# Fitting a minibinder to an AIG2-like domain

A protein surface that mixes hydrophobic and polar groups poses a chemical problem: a binder must cover the first without stranding the second, which need water or a hydrogen-bonding partner. The target here, a gamma-glutamylcyclotransferase AIG2-like domain-containing protein from the Bacteroidota/Chlorobiota group, presents such a surface on its strands and loops.

Target sequence: MKYFAYGSNMDKNRMIERKINYTSRKFARLENHKLVFNKKAKDGNFSYANIEFSVGKFVEGAIYEFPDFEISKLDKAEGFPKHYNKVDFVVNDHNNNPVNVVAYIAQQDMIVNGLLPTSSYLNHLLAGKDILTAEYFETLLNTKTI

Starting minibinder, 71 residues: MEKILKKKVKLKSGEIKEIEIRIVEGEKGKWAAKLQEGNKPVFSAKTEDSEEELRKSLPSLIERLIKILNR

Predicted starting complex, target first:
Amino acid sequence: MKYFAYGSNMDKNRMIERKINYTSRKFARLENHKLVFNKKAKDGNFSYANIEFSVGKFVEGAIYEFPDFEISKLDKAEGFPKHYNKVDFVVNDHNNNPVNVVAYIAQQDMIVNGLLPTSSYLNHLLAGKDILTAEYFETLLNTKTI
Amino acid sequence: MEKILKKKVKLKSGEIKEIEIRIVEGEKGKWAAKLQEGNKPVFSAKTEDSEEELRKSLPSLIERLIKILNR
Repeated sequence: MKYFAYGSNMDKNRMIERKINYTSRKFARLENHKLVFNKKAKDGNFSYANIEFSVGKFVEGAIYEFPDFEISKLDKAEGFPKHYNKVDFVVNDHNNNPVNVVAYIAQQDMIVNGLLPTSSYLNHLLAGKDILTAEYFETLLNTKTI
Repeated sequence: MEKILKKKVKLKSGEIKEIEIRIVEGEKGKWAAKLQEGNKPVFSAKTEDSEEELRKSLPSLIERLIKILNR
């Protein structure tokens, strides 16, 4: 299966820690969505990444490919179905070819506007520097944190 | 600007699903569609420079959604 990571799972070390045996990790771009930080953390007044439909905006991230049965390891880490839902998307690879992927989207009741991510959390997204475009990476660097 | 269309599609199983197609105008004259079945977004978005061009792409987007629903 193909999984689109736009949040902390862009950090390949987190995928290794979760024992995901991925065979590839490559650039992808999701059109007509924006990156937001509005999924409330369980244990504090800070937030995690989410994506929302937004015409003309885009989200960059990583496609991981791994055997289908391993998705349950990510389901546990993401708190599916309580915290995040799994949703099918079409993303574009570095050649602009469409790719069918799965991504996690915050459950509606877990969304709280006005919160910020921690700098420690943002660093996991910045660990995607090796795959993200320089322009998108620079935008991530400018994210407000607490 | 948002327009909502509903369409019934037939799956390989013979099951008939109703899909919702939201046609949305964004900033800078861009247009996109959000396709979903039920309360789950099953989605293929594409940006076009006009509503007319976006509507021309809907058959291919619906075909992609049907492939996803048949999985």

Nothing here is measured; all structures and effects on binding are computed predictions.

Initially, binder Val24, Ala32 and Lys34 rest on a patch formed by target Asn32, Phe53 and Val55, while binder Ile68 and Arg71 meet target Asp88. Each mutant is built from, and compared with, the template, meaning the best design so far. All substitutions are in the binder.

## Lys34 to Leu, Arg64 to Pro, Ile68 to Arg

Lys34, in strand 3, lies against target Phe53. In the helix, Arg64 grazes target Val90 and Pro98, and Ile68 rests on target Asp88. The mutant is predicted to be harmful. It has no reliable pose, possibly because proline disrupts the helix.

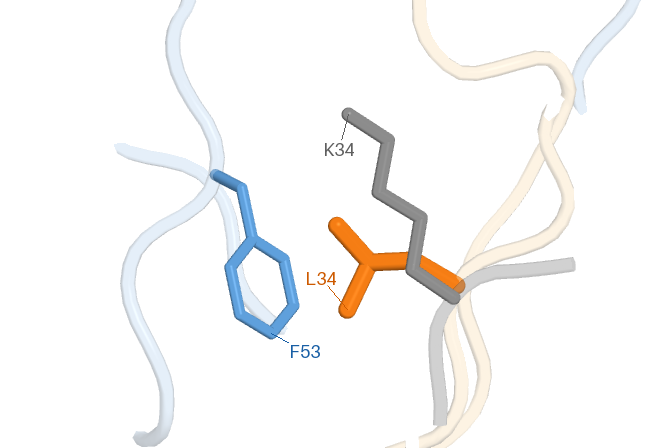
Lys34 to Leu beside target Phe53, with the old side chain gray, the new one orange and the target blue. These views use one predicted model apiece and draw its polar contacts as dashes; the text goes by what most predictions agree on, which may be fewer bonds.

## Gly26 to Met, Trp31 to Arg, Arg64 to Phe

Strand residues Gly26 and Trp31 brush target Val55, and Arg64 skims target Val90 and Pro98. Replacing them is predicted to be harmful. No dependable complex emerges; losing a flexible glycine and a large aromatic ring may unsettle the binder's sheet.

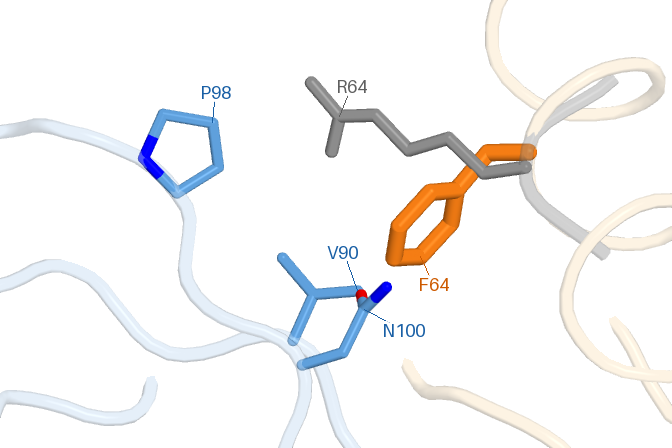
Arg64 to Phe, overlaid on the template pose near target Val90, Pro98 and Asn100.

## Ser44 to Ile, Thr47 to Trp

In the loop after strand 4, Ser44 has no steady target partner, whereas Thr47 hydrogen-bonds to target Asn32. The pair is predicted to be harmful. The binder's placement becomes uncertain, perhaps because the loop cannot accommodate so much bulk.

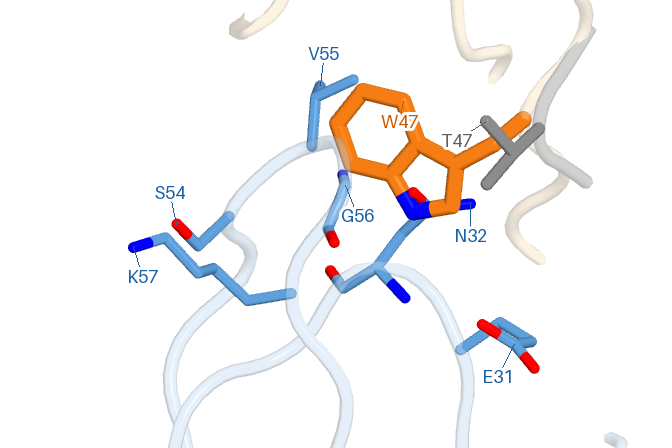
Thr47 to Trp, overlaid on the template pose near target Asn32, Val55 and Gly56.

## Phe43 to Leu, Ala45 to Glu

Phe43, in strand 4, lightly touches target Phe89 and Val90, and loop residue Ala45 grazes target Asn32. The predicted effect is harmful. Without a trustworthy pose, the lost ring and the added charge remain equally plausible causes.

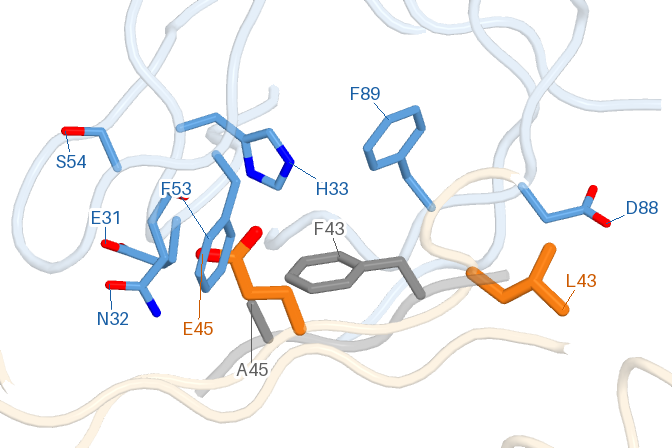
Phe43 to Leu and Ala45 to Glu, overlaid on the template pose near target Asn32, Phe53 and Phe89.

## Phe43 to Glu, Lys46 to Arg, Arg64 to Met

All three make glancing contacts: Phe43 with target Phe89 and Val90, loop residue Lys46 with target Asn32, and Arg64 with target Val90 and Pro98. This combination is predicted to be harmful. Its contacts are unresolved, but a carboxylate probably suits the hydrophobic neighbors of position 43 poorly.

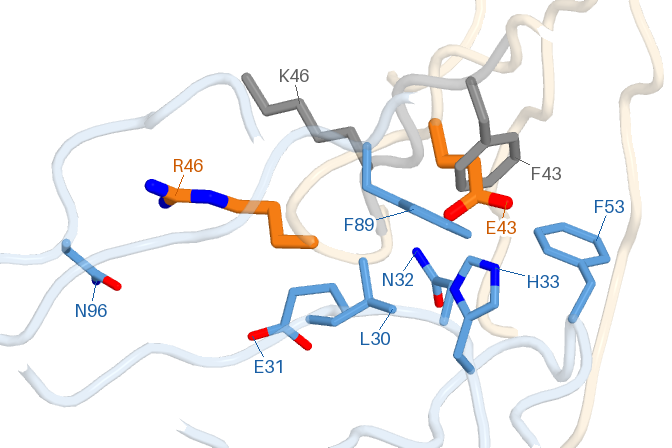
Phe43 to Glu and Lys46 to Arg, overlaid on the template pose near target Asn32, His33 and Phe89.

## Ala32 to Leu, Phe43 to Leu

Ala32, in strand 3, sits against target Asn32 and Val55, while Phe43 skims target Phe89 and Val90. The two leucines are predicted to be harmful. No clear docking results; the first may crowd a close contact, and the second gives up aromatic surface.

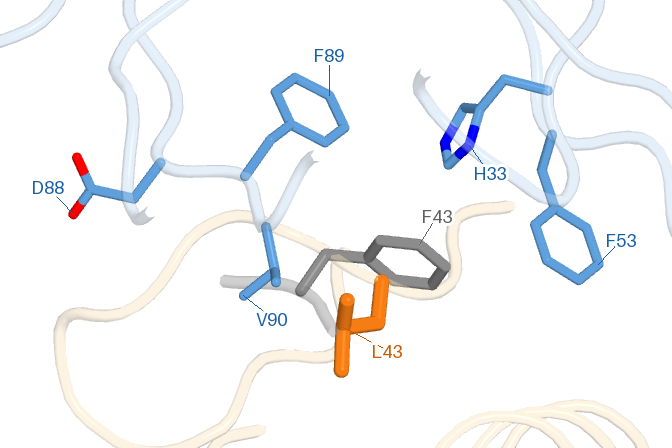
Phe43 to Leu among target His33, Phe53, Phe89 and Val90.

## Glu27 to Gln, Ala33 to Tyr, Phe43 to Tyr

These strand residues just reach the target: Glu27 at target Lys57, Ala33 at target Phe53, and Phe43 at target Phe89 and Val90. The prediction is that the mutant is harmful. There are no reliable contacts to explain why.

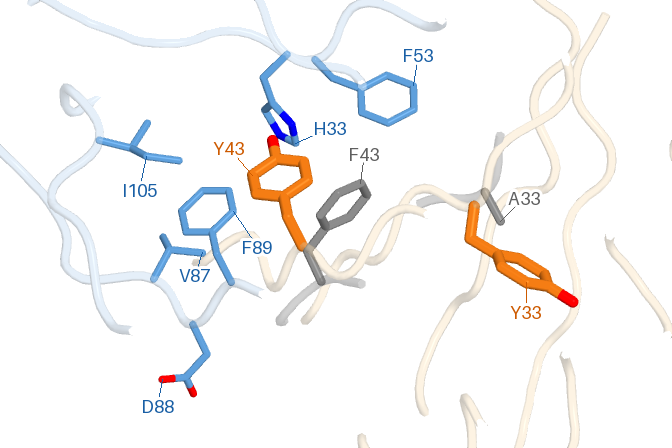
Phe43 to Tyr and Ala33 to Tyr near target His33, Phe53 and Phe89.

## Ala33 to Ile, Thr47 to Phe, Arg71 to Lys

Ala33 brushes target Phe53, Thr47 hydrogen-bonds to target Asn32, and the terminal Arg71 forms a salt bridge with target Asp88. Together the substitutions are predicted to be harmful. The pose is uncertain, though a second setback with an aromatic residue at 47 suggests limited room there.

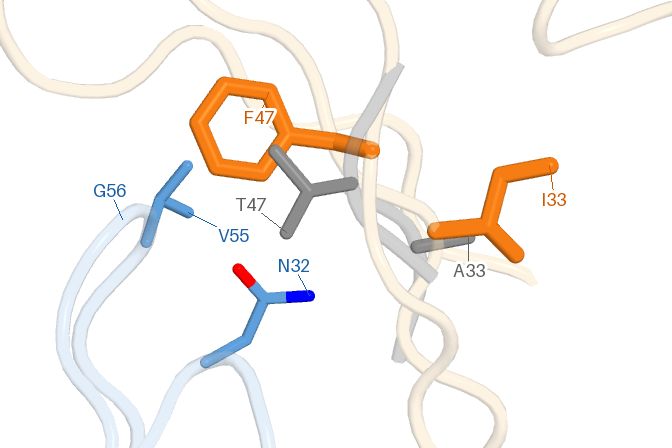
Thr47 to Phe and Ala33 to Ile with target Asn32, Val55 and Gly56.

## Gly26 to Ile, Ser44 to Thr, Arg64 to Ala

Gly26 grazes target Val55, Ser44 lacks a steady partner, and Arg64 lightly meets target Val90 and Pro98. This mutant is predicted to be harmful. It finds no convincing pose, possibly because beta-branched residues restrict the backbone at 26 or 44.

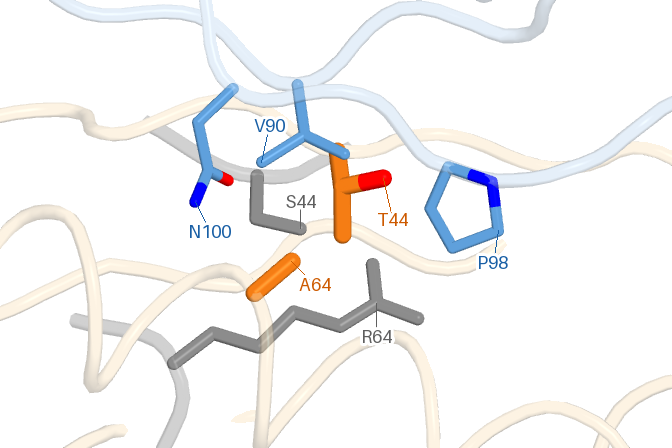
Ser44 to Thr and Arg64 to Ala with target Val90, Pro98 and Asn100.

## Phe43 to Arg, Ile68 to Ala

Phe43 borders target Phe89 and Val90, and Ile68 leans on target Asp88. Exchanging both is predicted to be harmful. New contacts cannot be assigned, but removing two large hydrophobic groups could weaken the interface or the binder's own core.

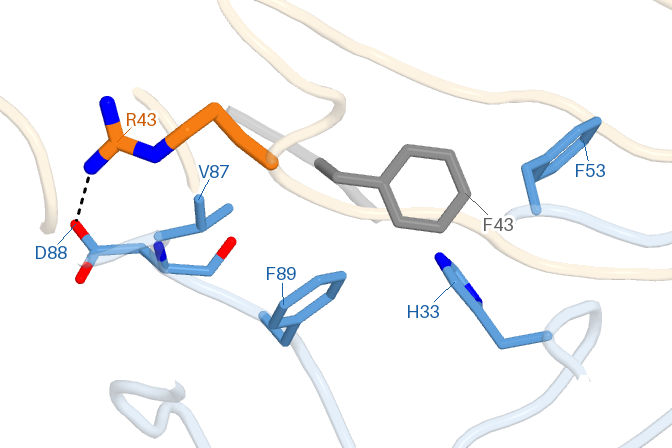
Phe43 to Arg near target His33, Phe53 and Phe89.

## Ala45 to Pro, Thr47 to Ala, Glu52 to Lys

Ala45 grazes target Asn32, Thr47 hydrogen-bonds to it, and helix residue Glu52 has no steady target contact. The mutant is predicted to be helpful and becomes the template, carrying all three substitutions forward.

Pro45 makes a backbone hydrogen bond with target Asn32, Ala47 only brushes target Asn32, Val55 and Gly56, and Lys52 finds no steady partner. Elsewhere, binder Val42 gains a backbone-to-backbone hydrogen bond with target Val90, while the Arg71 salt bridge disappears. Proline may hold the loop in a shape that presents its backbone to the asparagine amide, although no single substitution can take the credit.

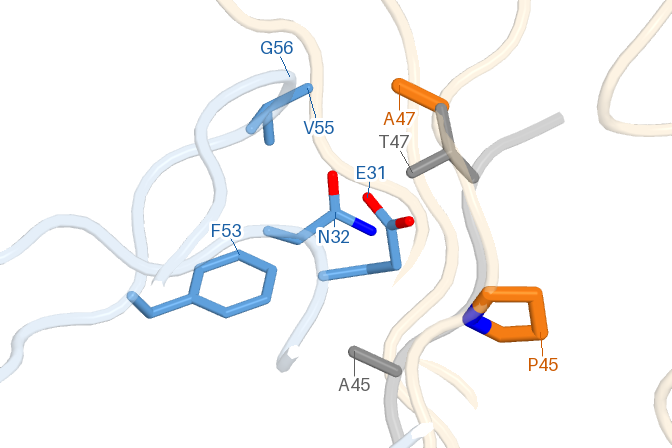
Thr47 to Ala and Ala45 to Pro near target Asn32, Val55 and Gly56.

## Ala32 to Gly, Lys46 to Glu, Ile68 to Val

In the new template, Ala32 rests on target Val55, Lys46 lies against target Glu31, and Ile68 skims target Val90 and Asn100. The change is predicted to be harmful. No reliable pose results, and repulsion between Glu46 and target Glu31 is one possible cause.

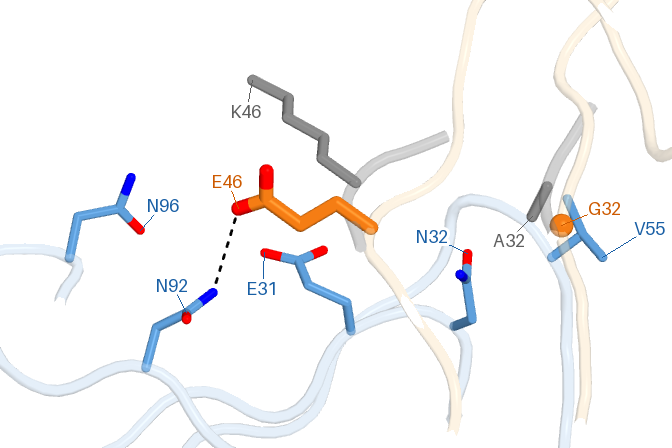
Lys46 to Glu and Ala32 to Gly near target Glu31, Asn32 and Val55.

## Ala32 to Gly, Asn39 to Asp

Ala32 contacts target Val55, while loop residue Asn39 has no steady partner. The predicted effect is harmful. Gly32 only grazes target Asn32 and Val55, and Asp39 remains unengaged. Binder Arg64 settles on target Val90 and Arg71 regains target Asp88, but Val42 loses its backbone bond to target Val90. The missing alanine methyl group probably loosens the fit.

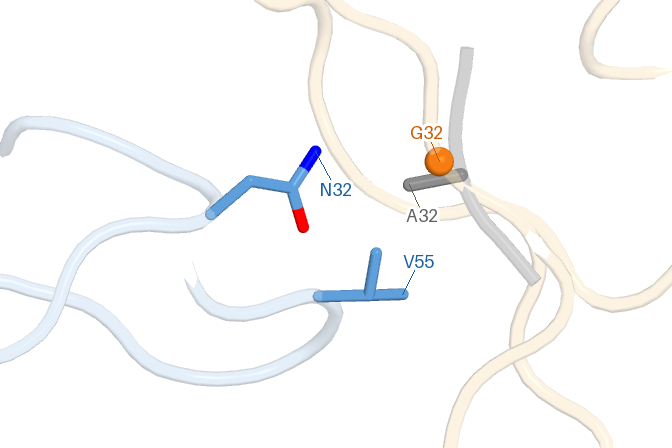
Ala32 to Gly beside target Asn32 and Val55.

## Ala32 to Gly, Pro59 to Asp

Ala32 sits on target Val55, and helix residue Pro59 makes no lasting target contact. This pair is predicted to be harmful. Its pose is unresolved, but three unfavorable mutants now share Gly32, which implicates the glycine without isolating it.

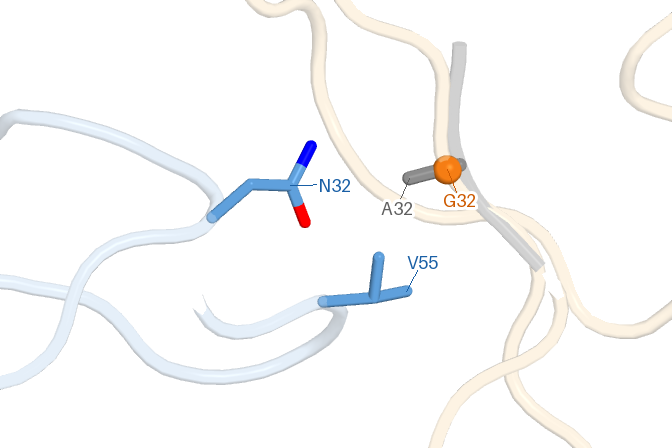
Ala32 to Gly with target Asn32 and Val55.

## Val24 to Ala, Lys34 to Ala, Ser44 to His

Val24, in strand 2, covers target Phe53 and Val55, and Lys34 also lies on that phenylalanine. In this template, Ser44 makes backbone and side-chain hydrogen bonds with target Asn32. The mutant is predicted to be severely harmful. It has no dependable pose; the alanines probably strip away hydrophobic packing, and histidine may not fit where serine does.

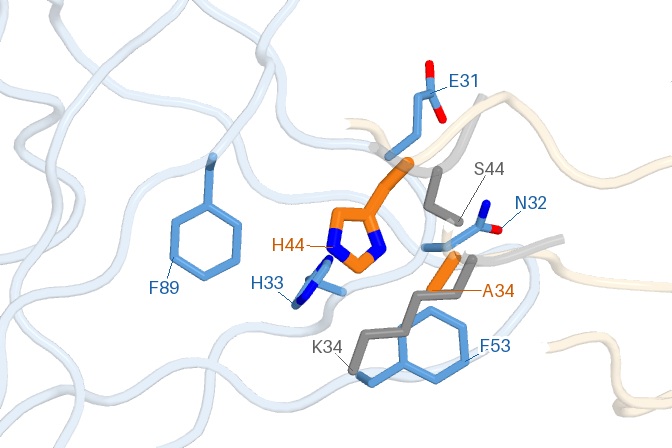
Ser44 to His and Lys34 to Ala, overlaid on the template pose near target Asn32, His33 and Phe53.

## Ser44 to Leu, Lys46 to Leu

Ser44 hydrogen-bonds to target Asn32, and Lys46 rests against target Glu31. Leucine at both positions is predicted to be very harmful. Docking becomes uncertain, plausibly because hydrocarbon side chains offer these polar neighbors neither hydrogen bonds nor a complementary charge.

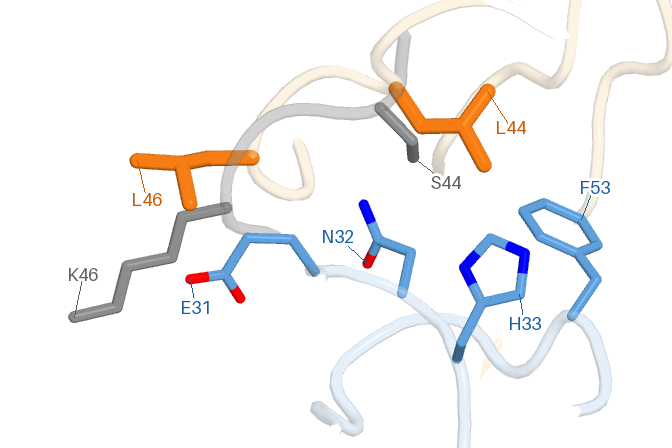
Ser44 to Leu and Lys46 to Leu near target Glu31, Asn32 and His33.

## Ala32 to Val, Lys46 to His

Ala32 meets target Val55, and Lys46 meets target Glu31. The predicted effect is strongly harmful. No convincing complex forms in the model. Valine may be too wide for the space, while histidine lacks lysine's reach and dependable positive charge.

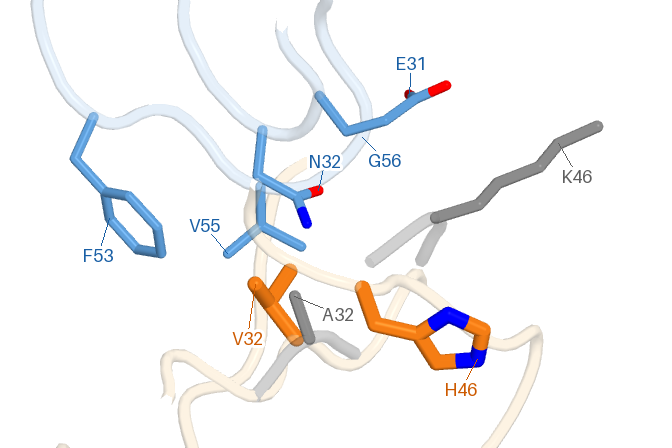
Ala32 to Val and Lys46 to His, overlaid on the template pose near target Glu31, Asn32 and Val55.

## Asn39 to Asp, Pro41 to Met

Asn39 has no steady partner, and Pro41, in strand 4, lies against target Asp88 and Val90. The mutant is predicted to be very helpful, and both substitutions enter the template.

The binder shifts on the target. Met41 nestles against target Val87 and Ile105, and Asp39 makes a backbone hydrogen bond with target Asn85. Binder Glu27 gains a salt bridge to target Lys57, Ala32 reaches target Phe53, and Phe43 meets target His33. In exchange, binder Val42 loses its backbone bonds to target Asp88 and Val90 and its packing against target Phe89.

Methionine's long, flexible side chain probably reaches a hydrophobic patch that proline cannot. Asp39 did not rescue the earlier Gly32 mutant, which points toward Met41, but neither substitution is tested alone.

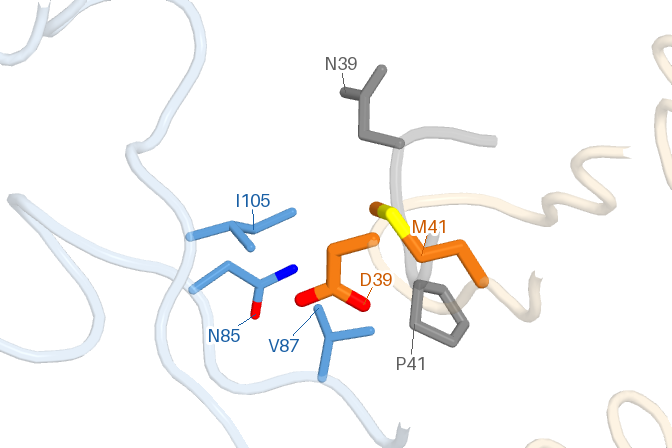
Pro41 to Met and Asn39 to Asp near target Asn85, Val87 and Ile105, with the old binder overlaid on the new pose.

## What this target asks of a binder

The best design overall combines Asp39, Met41, Pro45, Ala47 and Lys52. It is predicted to be far better than the start, and its interface is modelled with confidence.

Final sequence: MEKILKKKVKLKSGEIKEIEIRIVEGEKGKWAAKLQEGDKMVFSPKAEDSEKELRKSLPSLIERLIKILNR

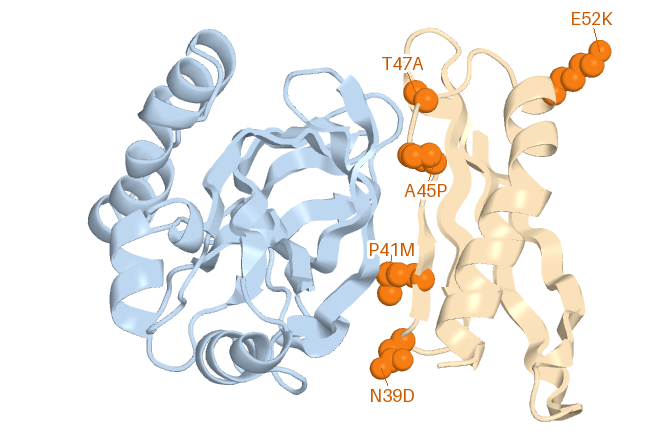
The whole final complex, with the target pale blue, the binder pale orange and side chains that differ from the start as orange spheres.

The predictions favor hydrophobic cover across the target's strands and adjoining loop. Binder Val24, a small Ala32 and the long chain of Lys34 cover the patch at target Phe53 and Val55. Aromatic Phe43 meets target His33, Phe53 and Phe89, flexible Met41 reaches target Val87 and Ile105, and Pro45 now rests on target Val90.

They also favor matched polar groups. Backbone hydrogen bonds link binder Ser44 and Lys46 to target Asn32, and binder Asp39 to target Asn85. Acidic Glu27 pairs with target Lys57, and basic Arg71 again pairs with target Asp88, against which binder Ile68 lies.

The predictions disfavor shrinking or enlarging Ala32, replacing Phe43 or Lys46, adding bulk at 44 or 47, and trimming Val24 and Lys34. Because every mutant combines substitutions, these preferences are inferences from the overall pattern.